# Fitting an antibody to a phage helix-turn-helix protein

A tryptophan on a strand marks our site, alongside a charged helix and several loops. The target is a helix-turn-helix DNA binding domain protein from Caudoviricetes, and the binder is an antibody Fv.

Target sequence: METTWTDDTPDNSTIGRTPAQIEALIDELKANPGKWAVYSEHVSRGAARQRVHSLKSSPSYADYPLIWRTKRTEPGNVHAPVQVLVCWAAE

Starting binder: VH: EVQLVESGGGLVQPGGSLRLSCAASGFTISRYAMHWVRQAPGKGLEWVAGIRVPFGSTYYADSVKGRFTISADTSKNTAYLQMNSLRAEDTAVYYCAREEPKHYFGLAYWGQGTLVTVSS VL: DIQMTQSPSSLSASVGDRVTITCRASQDIVKYLAWYQQKPGKAPKLLISWASRLQSGVPSRFSGSGSGTDFTLTISSLQPEDFATYYCQQDRTRPYTFGQGTKVEIK

Predicted starting complex, target first:
């Protein structure tokens, strides 16, 4: 019953960070306000936007002053992967 | 009205143990970070320990690491500081405080403190 | 660990004076600096967070400034009730260290 892995590697993972990884990210973002970090990468803008929606309401992140954005890795190429970016608000 | 009330302080011999409590009212601790800050007689403030209650993660000053354990019981809305292997230099008033959320973060709410005296 | 050094350790001033207390961090703390006032026998009271953001209910004569490693608490016109000890604290990275305190005495 082992599934053969596809050579397609979509970066639309729903596997979240562990609690320790989340706290490490929070601490790093807090220590570097106003700086953008790449949170994840997705196969489409739709997938990235859906991820941002869930992250904004996540109990792990909701109480922190985080700003979330999406950014296509190749501007003008609608087929390029899309990053979810996160930043600790400077104000 | 947000209130924090510490209890459990007292006189203890070196090497002894004591458990401090911080009973919270007017809010639920389940969504906050809680801290212990101490002040030795005639001395300044020293951060001792913190707990991020939503994550259950704990943090300690080097001076107490391995001897003190911070915890929380959300069903009792109470934070605790278990102090083991007490030393004379642990003598202080112990304050419980709530970390403010978001980017302001200061300790806006404090209890009135409980005195711990470690003396033979 | 980030060490916080306050200056002066104590000062005496008259009612109406402008009082300035400085706090220096051993490492860059951005603006993760809080100021507290403590009166004898009382818990500390938060005055300022994020280096310059005045807490609700704190008189406007208190102000804070600075970023990086050098920070200042200013009392623009000292009042009799401002007799207290003042502490700075960094909260960028654990441990969240305090300065040693500045005692303000009214002449």
């Amino acid at each position: 019953m082992e599934t053969t892995w596809t050579d397609d590697t979509p970066d639309n993972s729903t596997i979240g960070r562990t609690p320790a990884q989340i706290e490490a990210l929070i601490d790093e973002l807090k220590a570097n306000p106003g700086k953008w970090a790449v949170y994840s990468e997705h196969v489409s803008r739709g997938a990235a936007r859906q991820r941002v929606h869930s992250l904004k309401s996540s109990p792990s992140y909701a109480d922190y002053p985080l700003i979330w954005r999406t950014k296509r890795t190749e501007p003008g190429n609608v087929h390029a992967p899309v990053q979810v970016l996160v930043c600790w608000a400077a104000e | 009205e947000v209130q924090l009330v510490e209890s459990g302080g007292g006189l203890v011999q070196p090497g002894g143990s004591l458990r401090l409590s911080c009973a919270a009212s007017g809010f639920t601790i389940s969504r906050y970070a809680m801290h212990w800050v101490r002040q030795a007689p005639g001395k300044g403030l020293e951060w001792v320990a913190g707990i991020r209650v939503p994550f259950g993660s704990t943090y300690y000053a080097d001076s107490v690491k391995g001897r003190f354990t911070i915890s929380a019981d959300t069903s009792k809305n109470t934070a605790y500081l278990q102090m083991n292997s007490l030393r004379a230099e642990d003598t202080a008033v112990y304050y419980c405080a709530r970390e403010e959320p978001k980017h302001y973060f200061g300790l806006a709410y404090w209890g009135q403190g409980t005195l711990v005296t470690v003396s033979s | 660990d980030i060490q916080m050094t306050q200056s002066p350790s104590s000062l005496s001033a008259s009612v109406g004076d402008r009082v300035t207390i400085t706090c220096r961090a051993s490492q860059d703390i951005v603006k993760y600096l809080a100021w507290y006032q403590q009166k004898p026998g009382k818990a500390p009271k938060l005055l300022i967070s994020w280096a310059s953001r005045l807490q609700s209910g704190v008189p406007s004569r208190f102000s804070g400034s600075g970023s990086g490693t050098d920070f200042t608490l200013t009392i623009s016109s000292l009042q009799p009730e401002d007799f207290a000890t003042y502490y700075c604290q960094q909260d960028r990275t654990r441990p969240y260290t305090f300065g040693q305190g500045t005692k303000v005495e009214i002449k």

Every structure and binding change here is a computer prediction, not an observation. H: and L: mark the binder's heavy and light chains, each numbered sequentially; unprefixed residues are the target's. Each round mutates the parent sequence, the best design so far, which only an improvement replaces.

## Round 1: R to E at position H:52, F to R at H:55, D to E at L:91

Problem: What follows from changing charges in CDR-H2 and lengthening a CDR-L3 acid?

Solution: Predicted affinity decreases. In the parent, H:R52 forms salt bridges with E23 and D27, H:F55 rests against I22, E23 and S60, and the L:D91 backbone hydrogen-bonds to K30. The mutant cannot be placed reliably, so repulsion between acids is only an inference.

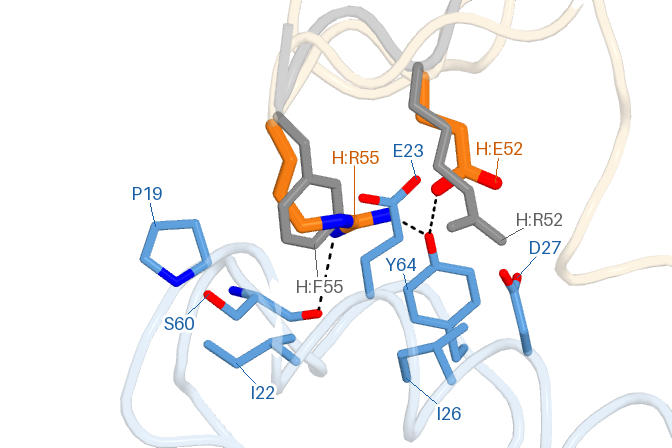
R to E at H:52 and F to R at H:55 (old gray, new orange), with target I22, E23 and D27 in blue. Only one of the repeated predictions is pictured each time, with dashes for its possible hydrogen bonds; the discussion ignores those that don't recur across predictions.

## Round 2: R to E at position H:52, F to Y at H:55

Problem: What if the same charge reversal comes with an aromatic H:55?

Solution: Predicted affinity decreases sharply. Again no trustworthy pose emerges. A ring apparently cannot make up for an acid facing E23 and D27, though the added hydroxyl may also cost something.

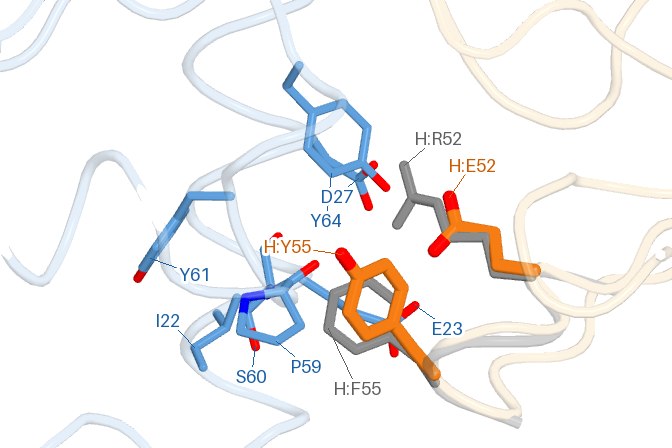
R to E at H:52 and F to Y at H:55, overlaid on the parent's pose near I22, E23 and D27.

## Round 3: F to N at position H:55, R to Y at L:53

Problem: Can CDR-H2 lose a ring while CDR-L2 gains one?

Solution: There is a large decrease in predicted affinity, and the pose is uncertain. Since L:R53 only grazes E91, losing the H:F55 packing is the likelier cause.

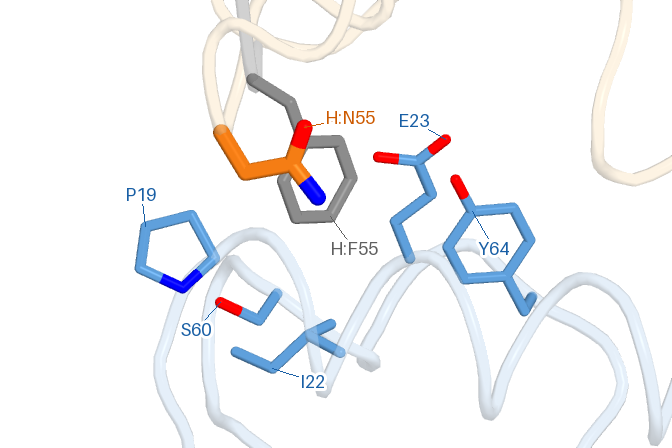
F to N at H:55, near I22, E23 and S60.

## Round 4: V to N at position L:30, R to K at L:53, Y to L at L:96

Problem: How does one mutation in each light-chain CDR fare?

Solution: Together they decrease predicted affinity. L:K53 gains a salt bridge with E91, but L:N30 merely brushes P33, where valine packs, and L:96 loses its faint contact with K30. Reduced packing, also at S60 and A31, may outweigh the new bridge.

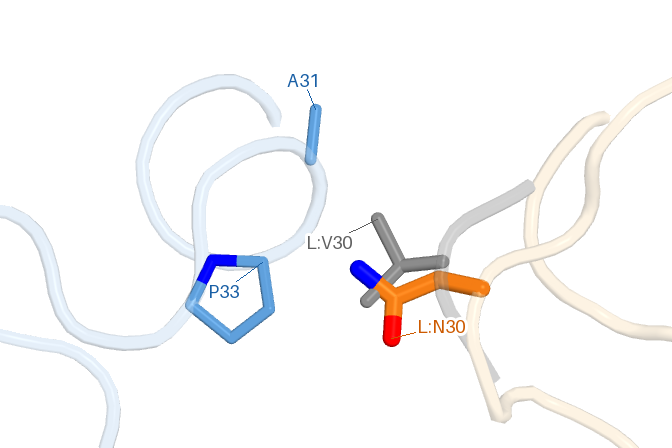
V to N at L:30, beside A31 and P33.

## Round 5: Y to R at position L:32

Problem: What does arginine do in place of this CDR-L1 ring?

Solution: It decreases predicted affinity. Arginine keeps the hydrogen bond to the K30 backbone but loses tyrosine's contacts with P33 and W88. It also brings positive charge close to K30, and gains elsewhere seem not to compensate.

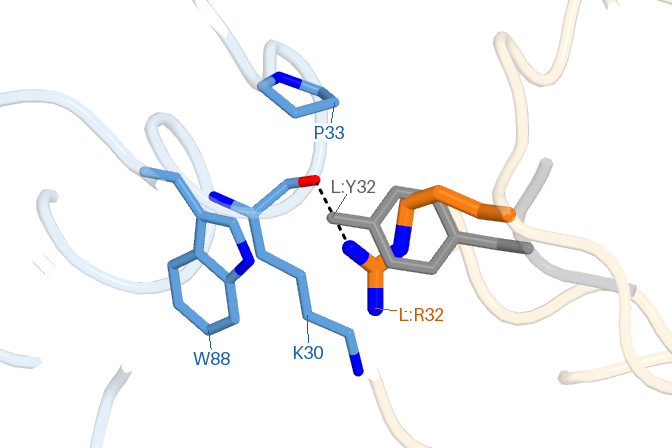
Y to R at L:32, with K30, P33 and W88.

## Round 6: R to V at position L:92

Problem: Does a small, branched side chain matter here in CDR-L3?

Solution: Predicted affinity is essentially unchanged, so the parent stays. Valine still lies against A31, suggesting that arginine's hydrogen bond to that backbone is dispensable.

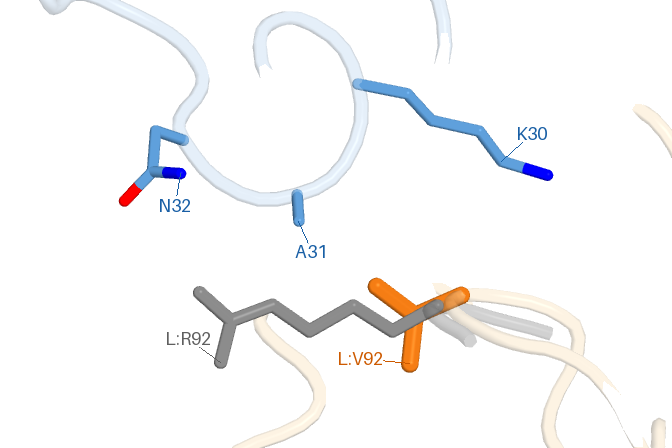
R to V at L:92, near K30, A31 and N32.

## Round 7: P to R at position H:54, K to R at H:102, L to F at H:107

Problem: What comes of two arginines and a phenylalanine across CDR-H2 and CDR-H3?

Solution: Predicted affinity increases, and all three mutations enter the parent sequence. Where proline has no lasting contact, H:R54 salt-bridges D63 and hydrogen-bonds to the P59 backbone. H:R102 turns lysine's glancing contacts into packing against D63 and a hydrogen bond to the A62 backbone. H:107 stays off the target, while H:E99 now pairs with K30. The arginines plausibly suit this acidic loop, but none of the mutations is tested alone.

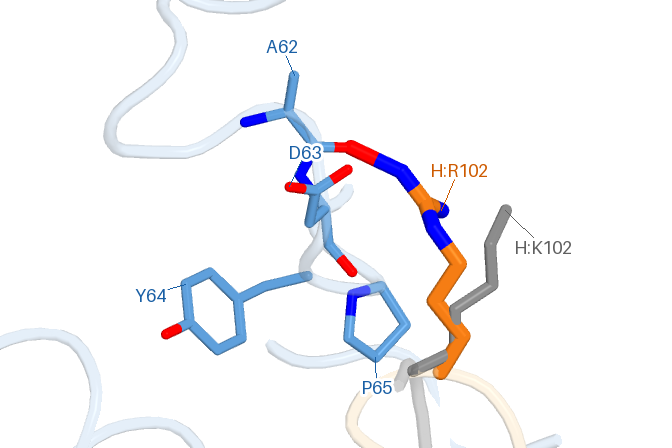
K to R at H:102, beside A62, D63, Y64 and P65.

## Round 8: R to M at position H:52, Y to F at H:104, R to Y at L:92

Problem: What happens when two arginines become neutral and a CDR-H3 tyrosine sheds its hydroxyl?

Solution: A steep decrease in predicted affinity follows. H:M52 touches E23 but forms no salt bridges, H:F104 lets go of W88 and A89, and L:Y92 keeps only the packing against A31. The lost bridges are a reasonable suspect.

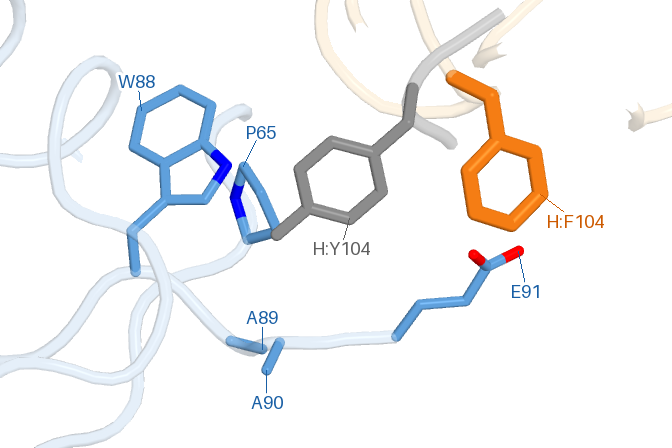
Y to F at H:104, near W88 and A89.

## Round 9: Y to D at position L:32, W to Y at L:50, T to P at L:93

Problem: How does the light chain take an acid, a smaller aromatic and a proline?

Solution: Predicted affinity decreases greatly, with no dependable pose to inspect. In the parent, L:W50 only skims P33 and A90, and L:T93 has no stable contact. That points tentatively to removing the L:Y32 ring from K30 and P33.

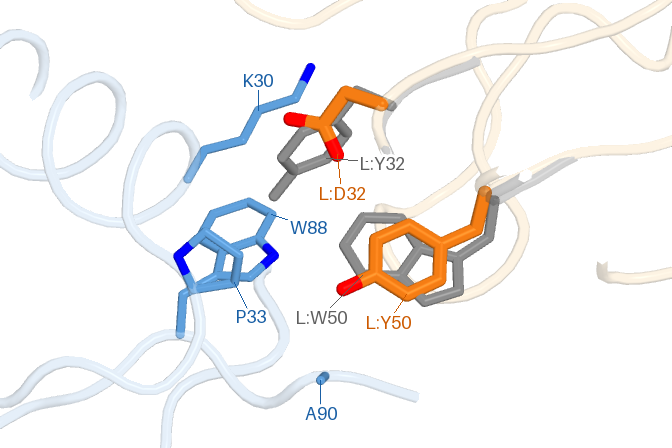
Y to D at L:32 and W to Y at L:50, overlaid on the parent's pose near K30, P33, W88 and A90.

## Round 10: V to K at position L:30

Problem: What does a long, charged side chain change in CDR-L1?

Solution: Predicted affinity decreases. Both residues lie against P33, so the contacts leave the difference unexplained.

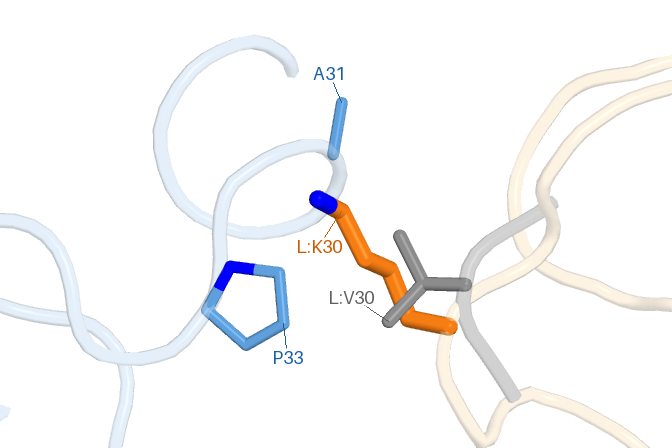
V to K at L:30, beside A31 and P33.

## Round 11: Y to D at position H:104, Y to T at L:96

Problem: What if tyrosines in CDR-H3 and CDR-L3 become small and polar?

Solution: The pair decreases predicted affinity. H:104 loses W88 and A89, and L:96 loses the hydrogen bond it makes to K30 in this parent. A new salt bridge from L:D91 to K30 appears insufficient to offset this.

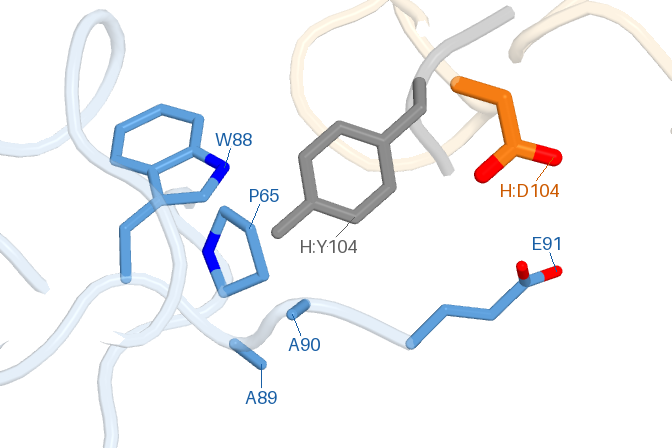
Y to D at H:104, near P65, W88 and A89.

## Round 12: R to K at position H:52

Problem: Is one positive charge equivalent to another?

Solution: With lysine, predicted affinity decreases. Both salt bridges, to E23 and D27, survive, so the contacts offer no clear cause. Arginine's broad guanidinium group may span two acids with better geometry.

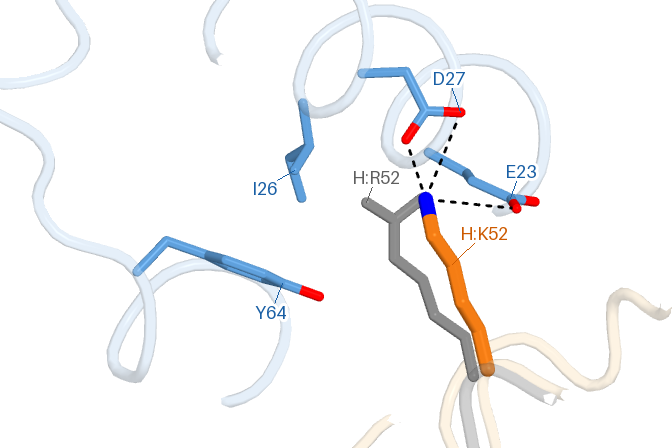
R to K at H:52, with E23 and D27.

## Round 13: R to H at position H:52

Problem: How does histidine compare at the same spot?

Solution: Predicted affinity again decreases. Shorter and mostly neutral, histidine hydrogen-bonds to Y64 and abandons E23 and D27, probably a poor exchange.

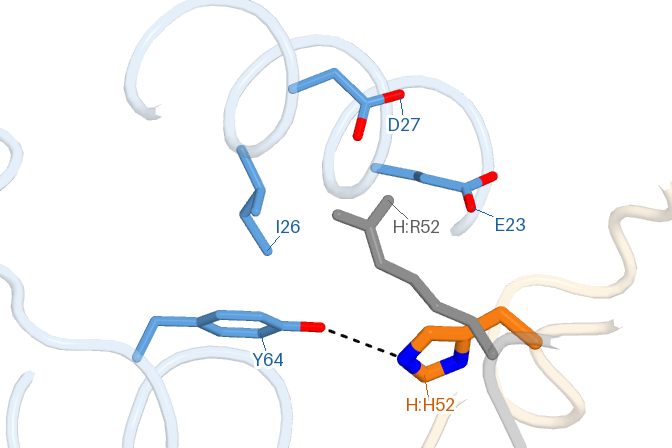
R to H at H:52, with E23, D27 and Y64.

## Round 14: P to L at position H:101

Problem: What happens when a CDR-H3 proline becomes leucine?

Solution: Predicted affinity increases, and leucine is carried forward. Like proline, it rests against Y64. The benefit may be indirect: H:F105 gains packing against P65, W88 and A90, although H:Y104 loses its hydrogen bond to A89.

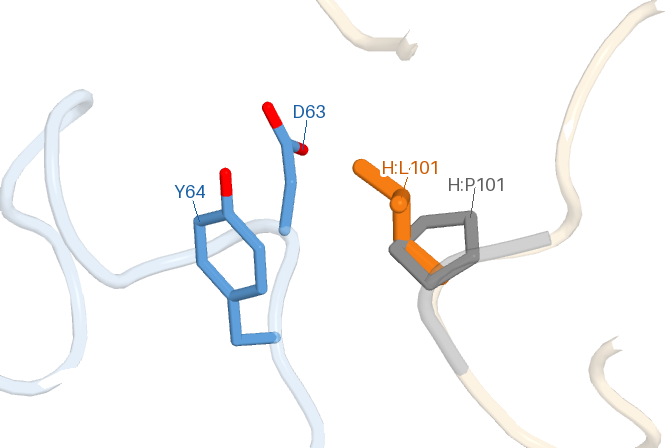
P to L at H:101, beside D63 and Y64.

## Round 15: L to P at position H:101, Y to P at H:104

Problem: What if that proline returns with a second one nearby?

Solution: The result is an increase in predicted affinity and a new parent sequence. H:P101 still meets Y64, and H:104 has no stable contact before or after. However, H:H103 now packs against P65 and hydrogen-bonds to the A89 backbone, while H:R102 bonds to the D63 backbone. Only H:P104 separates this design from that of round 7, suggesting that it helps by shaping the loop.

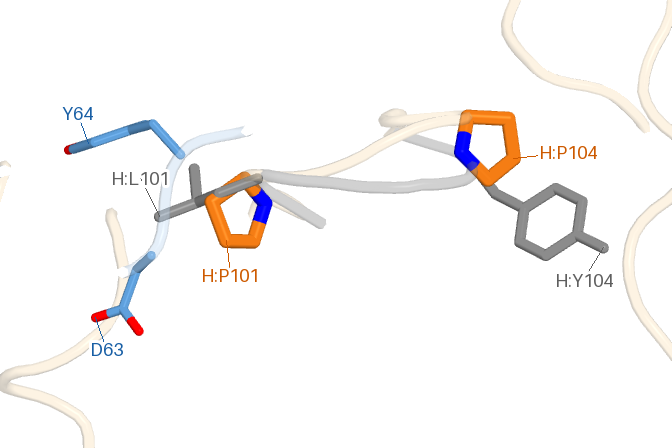
L to P at H:101 and Y to P at H:104, with D63 and Y64.

## Round 16: S to K at position H:57, P to W at H:101, R to I at L:92

Problem: How do two bulkier heavy-chain residues fare alongside a CDR-L3 isoleucine?

Solution: Predicted affinity decreases markedly. H:K57 touches E23 without serine's hydrogen bond, H:W101 spreads from Y64 onto D63, and L:I92 retains only packing against A31. H:R52 also leaves E23 and D27 for D63, a shift that may explain much of the loss.

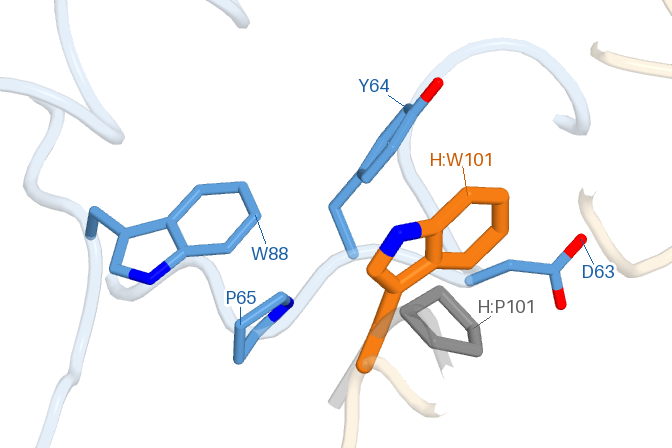
P to W at H:101, near D63, Y64, P65 and W88.

## What this target wants

The best design comes from round 15, with a large increase in predicted affinity over the start. It carries P to R at H:54, K to R at H:102, Y to P at H:104 and L to F at H:107.

Final binder: VH: EVQLVESGGGLVQPGGSLRLSCAASGFTISRYAMHWVRQAPGKGLEWVAGIRVRFGSTYYADSVKGRFTISADTSKNTAYLQMNSLRAEDTAVYYCAREEPRHPFGFAYWGQGTLVTVSS VL: DIQMTQSPSSLSASVGDRVTITCRASQDIVKYLAWYQQKPGKAPKLLISWASRLQSGVPSRFSGSGSGTDFTLTISSLQPEDFATYYCQQDRTRPYTFGQGTKVEIK

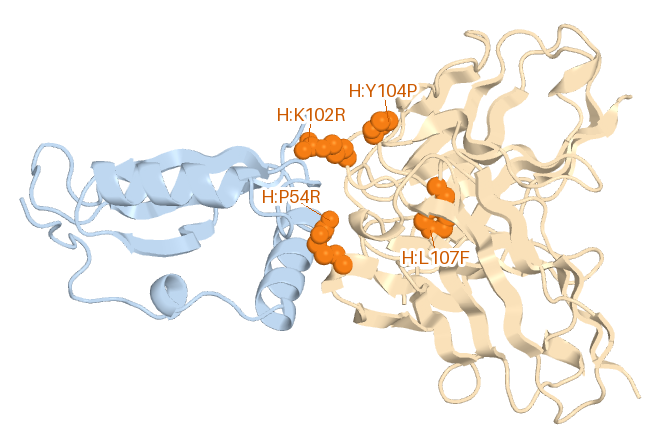
The final complex, with the target pale blue, the binder pale orange and the changed side chains as orange spheres.

Along the helix, the predictions favor arginine at H:52 for E23 and D27, hydrogen bonds from H:S57 and H:Y59 to E23, and phenylalanine at H:55 against P19, I22 and I26. Around K30 and P33, they favor tyrosine at L:32 and valine at L:30, supported by H:E99 and L:Y96. L:92 tolerates valine.

At the D63 loop, the favored design adds arginines at H:54 and H:102 to H:R31. Proline at H:104 appears to arrange CDR-H3, where H:H103 and H:F105 cover P65, W88 and A89.

The predictions argue against replacing H:R52, even with lysine, removing the rings at H:55 or L:32, and placing positive charge at L:30 or L:32.